Engineer: A tyrosine on a loop, flanked by a lysine and a glycine, marks this site on the target, a pyruvate kinase C-terminal domain-containing protein. The binder is a nanobody, and both chains are numbered sequentially, with no antibody scheme.

Target: MPNEVWKTVYFEKAGRENTDETLSLAKERAEKLGIRNVVIASITGATGVKASEVFKGFNLVVVTSVAGFEEPNVQNFLPGNRAIIGESGAKMATAAHAFGTLGRAVRKKFNTIQVDEIIANVLRLFGQGVKVACEVSCMAVDAGLLRTDEDAVAIGGTKYGSDTAIIIRPSNTHTFFDARIREIICKPRL

Starting nanobody: QVQLVESGGGLVQAGGSLRLSCAASGFTGDIDYMRWYRQAPGKEREWVAAIDVEEGVKYYADSVKGRFTISRDNAKNTVYLQMNSLKPEDTAVYYCNVLQALNEFSAKNYWGQGTQVTVSA

Structure prediction before any mutation:
Amino acid sequence: MPNEVWKTVYFEKAGRENTDETLSLAKERAEKLGIRNVVIASITGATGVKASEVFKGFNLVVVTSVAGFEEPNVQNFLPGNRAIIGESGAKMATAAHAFGTLGRAVRKKFNTIQVDEIIANVLRLFGQGVKVACEVSCMAVDAGLLRTDEDAVAIGGTKYGSDTAIIIRPSNTHTFFDARIREIICKPRL
Amino acid sequence: QVQLVESGGGLVQAGGSLRLSCAASGFTGDIDYMRWYRQAPGKEREWVAAIDVEEGVKYYADSVKGRFTISRDNAKNTVYLQMNSLKPEDTAVYYCNVLQALNEFSAKNYWGQGTQVTVSA
Repeated sequence: MPNEVWKTVYFEKAGRENTDETLSLAKERAEKLGIRNVVIASITGATGVKASEVFKGFNLVVVTSVAGFEEPNVQNFLPGNRAIIGESGAKMATAAHAFGTLGRAVRKKFNTIQVDEIIANVLRLFGQGVKVACEVSCMAVDAGLLRTDEDAVAIGGTKYGSDTAIIIRPSNTHTFFDARIREIICKPRL
Repeated sequence: QVQLVESGGGLVQAGGSLRLSCAASGFTGDIDYMRWYRQAPGKEREWVAAIDVEEGVKYYADSVKGRFTISRDNAKNTVYLQMNSLKPEDTAVYYCNVLQALNEFSAKNYWGQGTQVTVSA
């Protein structure tokens, strides 16, 4: 087969102003490749609601922030958004973050950087959105909501909203080096 | 340096109204959400209402829908909670909260000191 040529879109500014374009580019590429699996990070669910509209008919997984990330027993996901996402047929996962769970605890207690934090920082060479996209893909697999033998679109961002989309063959967290980032659909130039 | 200052609490009879305000200052970045929570004696703190600062989308807990209205003065980083048709079960300390996203996956929460609302039968 001949080599495929496809575009990557580079945003001049990182951040939430890129959300609608990120979702549109991700859908375009997923449809072109026949990929039906989509995973997206969402703190309050607002981005998840937008994704549930864009990705009707897809296997959409919305990954929330872990409860108690900053303050114990606090979840930032808004109940109204949870209902909308659930009614769309999208799935939600809430769990410990793949790149900063026990490693964060060890660093905070003993002031020693951990392997998962190093991995996260290597991924941040491509931007925060690539790190988040990889992270939520592992979390979704660990939750049983994505398969490791099918490609997925993974969507992340620098802060609130989305500015990064990749094609990934996902893995479990404990087998992360089996994952394959196949394409970068869009990201901030940096 | 970050400060959230609530005001407008007080004693009111059932069926009455109060307007709470929260002035936010000292933030060194964009605020993503301004929110109201409340805590009655012996109960867990519960979410009441939220506003997305940029898009203006408003969210309400079912227990207050149709009675409470959240609004914001964009120029002053001040959020309001208009509370109408108050019931004794609305008696609580009301807390202002600011959510500031670090990325899609994590955020910081900032809390005010609270203002007491007491609704008498």

Analyst: Every structure and binding outcome here is predicted, not measured. That tyrosine is the target's Y160, and the binder's D32, Y33 and A101 start out against it.

Engineer: Is predicted binding gained or reduced with Y33->R/F105->T?

Analyst: Greatly reduced. In CDR1, Y33 hydrogen-bonds to target T44, while F105 in CDR3 nestles among target residues including V63, H97 and V136. Without these rings the design has no reliable placement, though either mutation could be responsible.

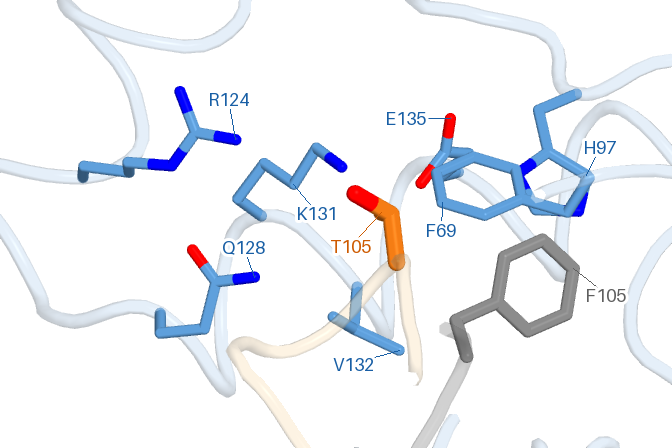
F105->T is overlaid on the earlier pose near target H97, V132 and E135, with the old side chain gray, the new one orange and target residues blue. These views use one predicted model apiece and draw its polar contacts as dashes; the text follows the consensus of the predictions, so the two can differ.

Engineer: Would you expect A101->I to help the binder engage the target?

Analyst: Yes, it should help. This CDR3 residue keeps its contact with target Y160 and now reaches I43, probably filling nonpolar space that alanine leaves open. The binder's E104 also gains a hydrogen bond to the I43 backbone. This becomes the parent sequence.

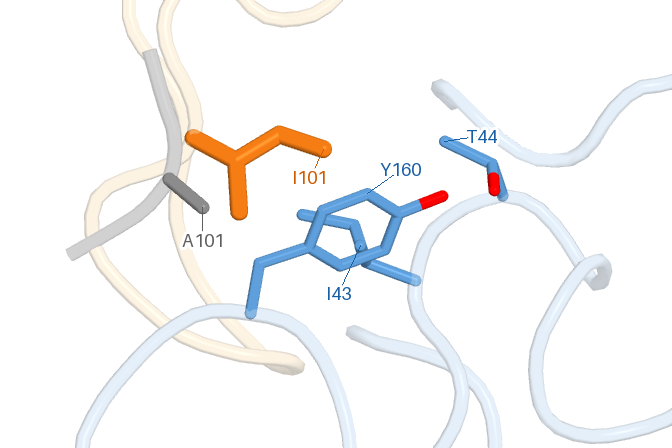
A101->I is shown with target I43, T44 and Y160.

Engineer: Is N103->Y expected to enhance or reduce affinity?

Analyst: It is expected to reduce it. In CDR3, N103 rests against target K159. Tyrosine keeps that contact, adding T158 and a backbone hydrogen bond to Q128, but the binder's E104 loses target A41 and S42. The larger ring may unsettle its neighbour.

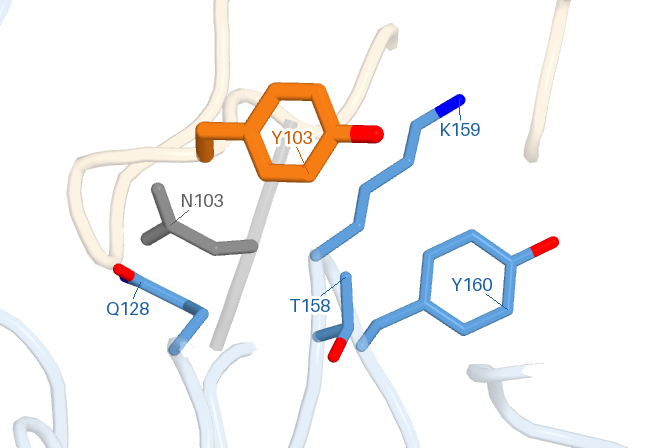
N103->Y is shown with target Q128, T158 and K159.

Engineer: Does Y59->F/E104->Q gain or lose binding?

Analyst: It loses predicted binding. Without its hydroxyl, CDR2 residue 59 keeps target L78 but leaves N81. In CDR3, E104 hydrogen-bonds to target T47 and the backbones of I43 and G161, whereas glutamine gives up I43 and T47 and shifts toward K159. A carboxylate may suit those donors better, but neither mutation is isolated.

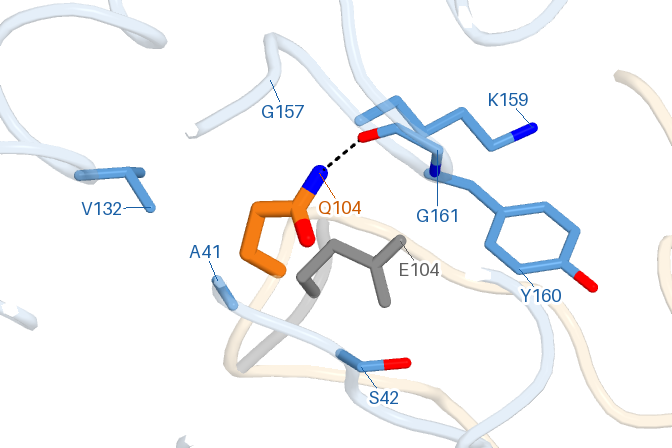
E104->Q is shown with target A41, V132, K159 and G161.

Engineer: Should E55->D help engagement?

Analyst: No, modelled engagement seems unaffected. In CDR2, E55 forms salt bridges with target R16 and K50. The shorter aspartate keeps only R16, which suggests the K50 bridge is dispensable. The parent sequence retains E55.

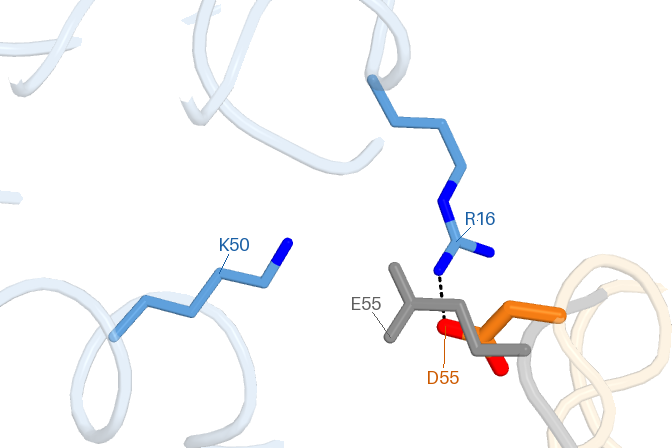
E55->D is shown with target R16 and K50.

Engineer: Is N103->F/F105->D expected to be affinity-enhancing or affinity-reducing?

Analyst: Expected to be strongly reducing. The parent sequence has N103 against target K159 and F105 in a pocket including V63, V136 and M139, while this design finds no dependable pose. Burying aspartate there, near target E135, would plausibly be costly, though N103->F may contribute.

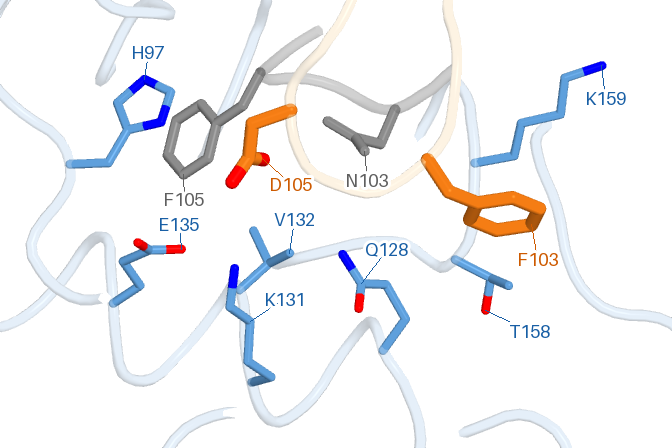
N103->F/F105->D is overlaid on the earlier pose near target H97, E135 and K159.

Engineer: Is binding gained or reduced with Y59->W/L99->I?

Analyst: Sharply reduced, in the prediction. Y59 lies against target L78 and N81, and L99 in CDR3 against N76. The new complex is too uncertain to show what either replacement does.

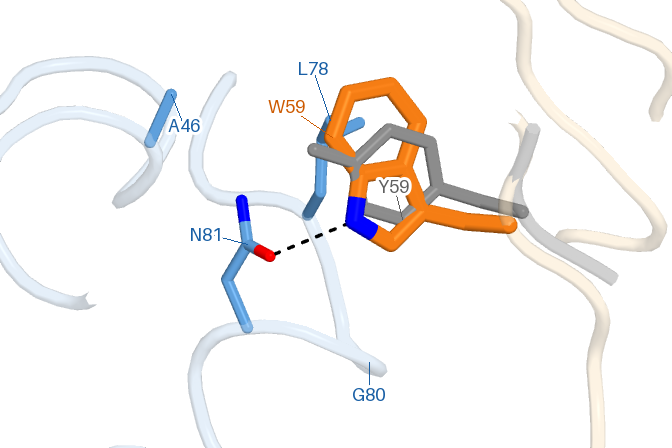
Y59->W is shown with target A46, L78 and N81.

Engineer: Would you expect L99->I alone to help?

Analyst: No, it should hinder engagement. Isoleucine only grazes target N76, perhaps because branching nearer the backbone changes its reach, and the binder's Y33 loses a hydrogen bond to target Y160. The drop is smaller than with the pair, so Y59->W appears to add its own harm there.

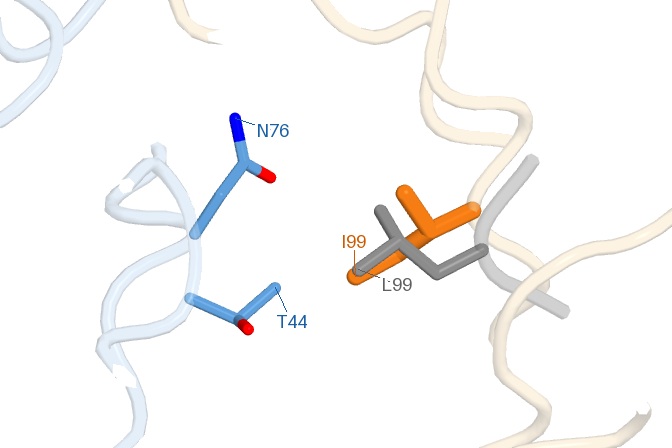
L99->I is shown with target T44 and N76.

Engineer: Should D52->V raise or lower affinity?

Analyst: It is expected to lower it greatly. In CDR2, D52 forms a salt bridge with target R16. Valine cannot pair with that charge, which is the likely reason the design has no trustworthy pose.

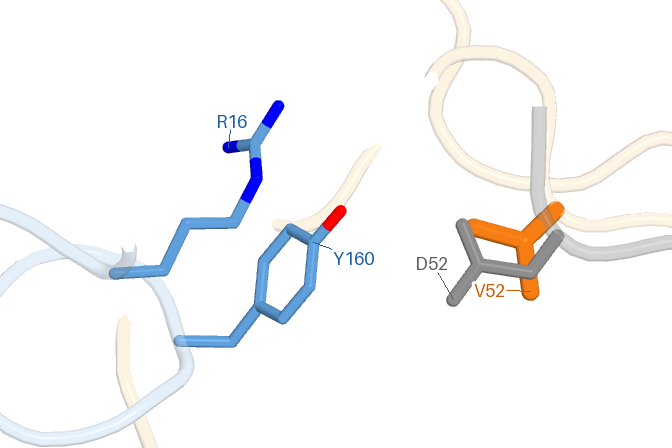
D52->V is shown with target R16 and Y160.

Engineer: Is predicted binding gained or reduced with D30->Q/Y59->R?

Analyst: Reduced. In CDR1, D30 has no stable partner, and glutamine only brushes target R16 and K159. Arginine at 59 hydrogen-bonds to target N81 and reaches I84 but leaves L78, as does the binder's W47. Uncovering that leucine may be the cost, although the mutations cannot be separated.

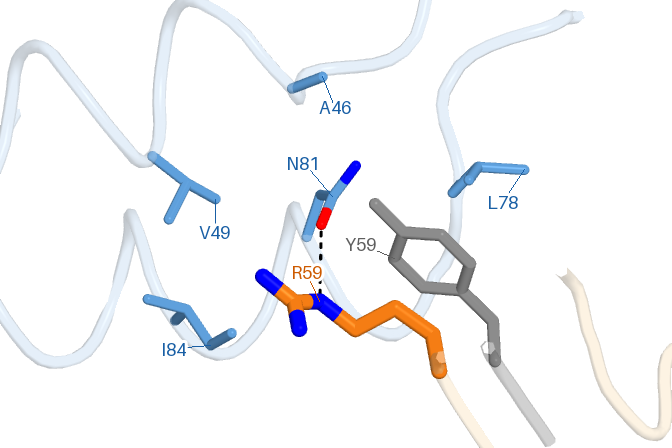
Y59->R is shown with target L78, N81 and I84.

Engineer: Would L102->F/A107->G help the binder engage?

Analyst: Yes, it is predicted to help. Both CDR3 positions only skim the target before and after, so their own contacts explain little. Elsewhere, the binder's framework R45 gains a salt bridge with target E71, and its E104 and K108 settle against target T47 and E70, respectively. The loop may sit better overall. Both mutations enter the parent sequence.

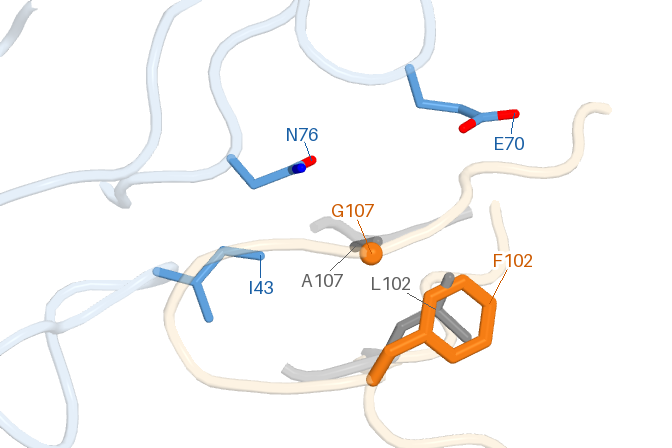
L102->F/A107->G is shown with target I43, E70 and N76.

Engineer: Is Y33->M/F102->W expected to enhance or reduce affinity?

Analyst: Expected to do neither. Methionine still touches target T44 but lacks the tyrosine's hydrogen bonds to T44 and Y160, while tryptophan finds target F69. A loss and a gain may cancel, or both may matter little. Neither mutation is kept.

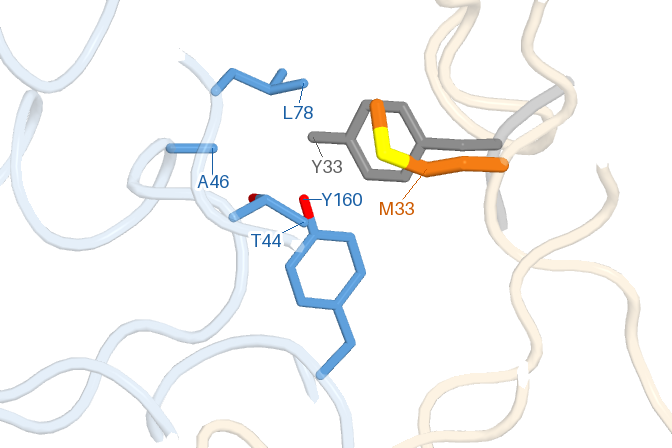
Y33->M is shown with target T44, L78 and Y160.

Engineer: Does binding rise or fall with D32->R/R35->Q?

Analyst: Computed binding falls steeply. In CDR1, D32 lies against target Y160 and R35 hydrogen-bonds to N76. The design cannot be placed with confidence. An arginine near target R16 could be repelled, but losing R35 could matter too.

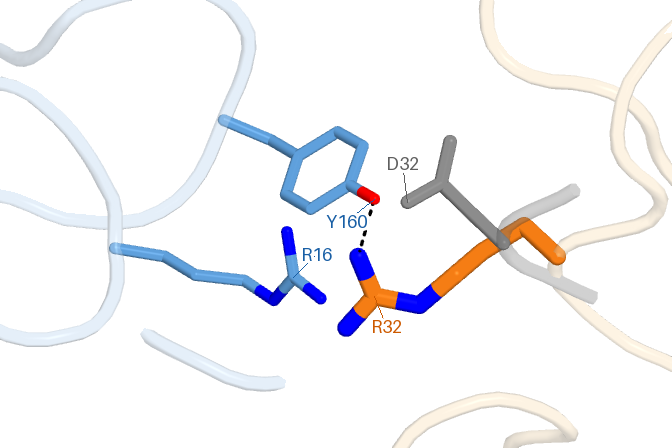
D32->R is shown with target R16 and Y160.

Engineer: Would you expect D52->S/Y59->R to aid engagement?

Analyst: No, it should hinder it severely. Serine loses the salt bridge to target R16 and finds no lasting substitute, while arginine again trades target L78 for a hydrogen bond to N81. Both losses echo earlier designs, and both may count.

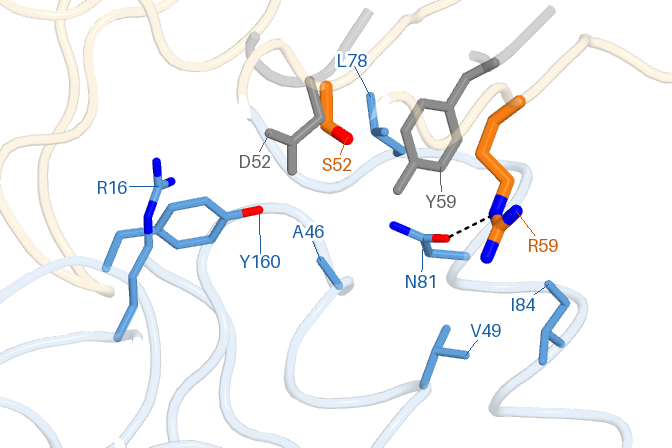
D52->S/Y59->R is shown with target R16, L78 and N81.

Engineer: Is E54->G/F102->E likely to enhance or reduce affinity?

Analyst: It is expected to enhance it, though the contacts do not explain why. Glycine in CDR2 gives up a salt bridge with target R16, and residue 102 goes from brushing the target's Y160 loop to sitting near E70, a like charge. Neither mutation can take the credit alone, and both join the parent sequence.

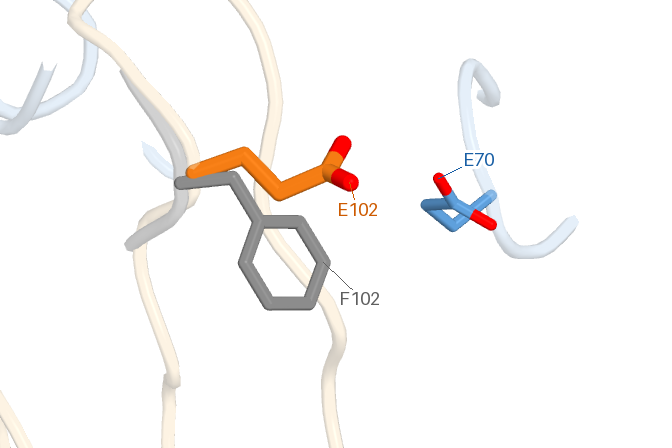
F102->E is shown with target E70.

Engineer: Is predicted binding gained or reduced with Y59->K?

Analyst: Greatly reduced. Lysine hydrogen-bonds to target N81 but abandons the tyrosine's contact with L78. Since this mutation stands alone, it suggests that a polar bond here cannot replace a ring lying on the leucine.

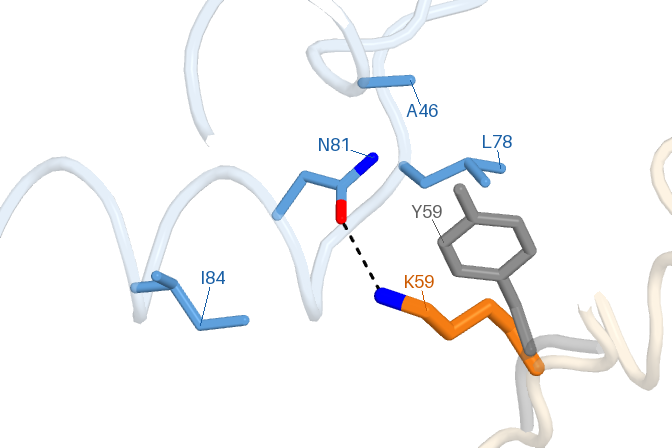
Y59->K is shown with target L78, N81 and I84.

Engineer: Would you expect R35->S/E55->W to help?

Analyst: No, it should hinder engagement. Serine drops the hydrogen bond to target N76. Tryptophan spreads across target R16, T19, A46, K50 and Y160 but forfeits the glutamate's salt bridges. The broader packing apparently fails to repay the combined polar losses.

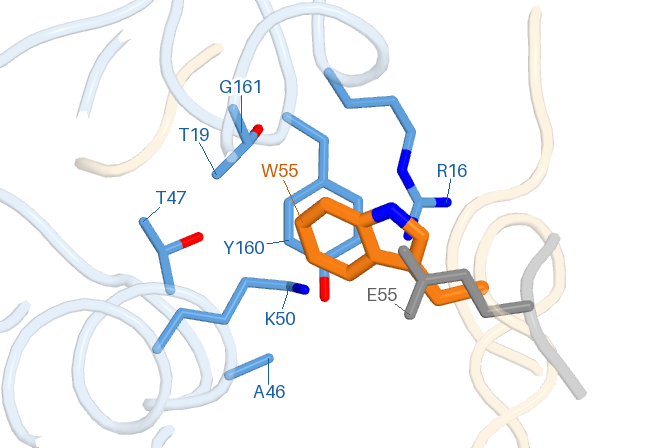
E55->W is shown with target R16, T19, A46, K50 and Y160.

Engineer: Which design comes out best overall?

Analyst: The one carrying E54->G/A101->I/L102->E/A107->G. It is predicted to bind far better than the starting nanobody, with a confidently modelled interface.

Final nanobody: QVQLVESGGGLVQAGGSLRLSCAASGFTGDIDYMRWYRQAPGKEREWVAAIDVGEGVKYYADSVKGRFTISRDNAKNTVYLQMNSLKPEDTAVYYCNVLQIENEFSGKNYWGQGTQVTVSA

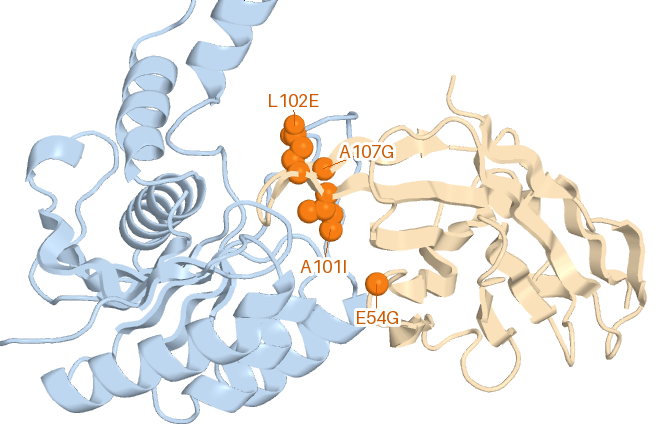
The whole final complex shows the target in pale blue and the binder in pale orange, with side chains that differ from the start as orange spheres.

Engineer: What does this target want from a binder?

Analyst: In CDR3, the predictions favor isoleucine at 101 against target I43 and Y160, leucine at 99 beside N76, and asparagine over a large ring at 103. They also point to glutamate at 104 for the target's backbone and T47, and phenylalanine at 105 for the V63 and V136 pocket, though that evidence comes from paired mutations. Position 102 accepts varied side chains, and glycines at 54 and 107 appear in favorable pairs.

Elsewhere, they favor aspartate at 52 and either acid at 55 facing target R16, tyrosine at 59 alongside the binder's W47 over target L78, and probably arginine at 35 for target N76. They argue against removing the charge at 52, putting positive charge at 59 or perhaps 32, making 105 polar, or adding bulk just to touch more of the target.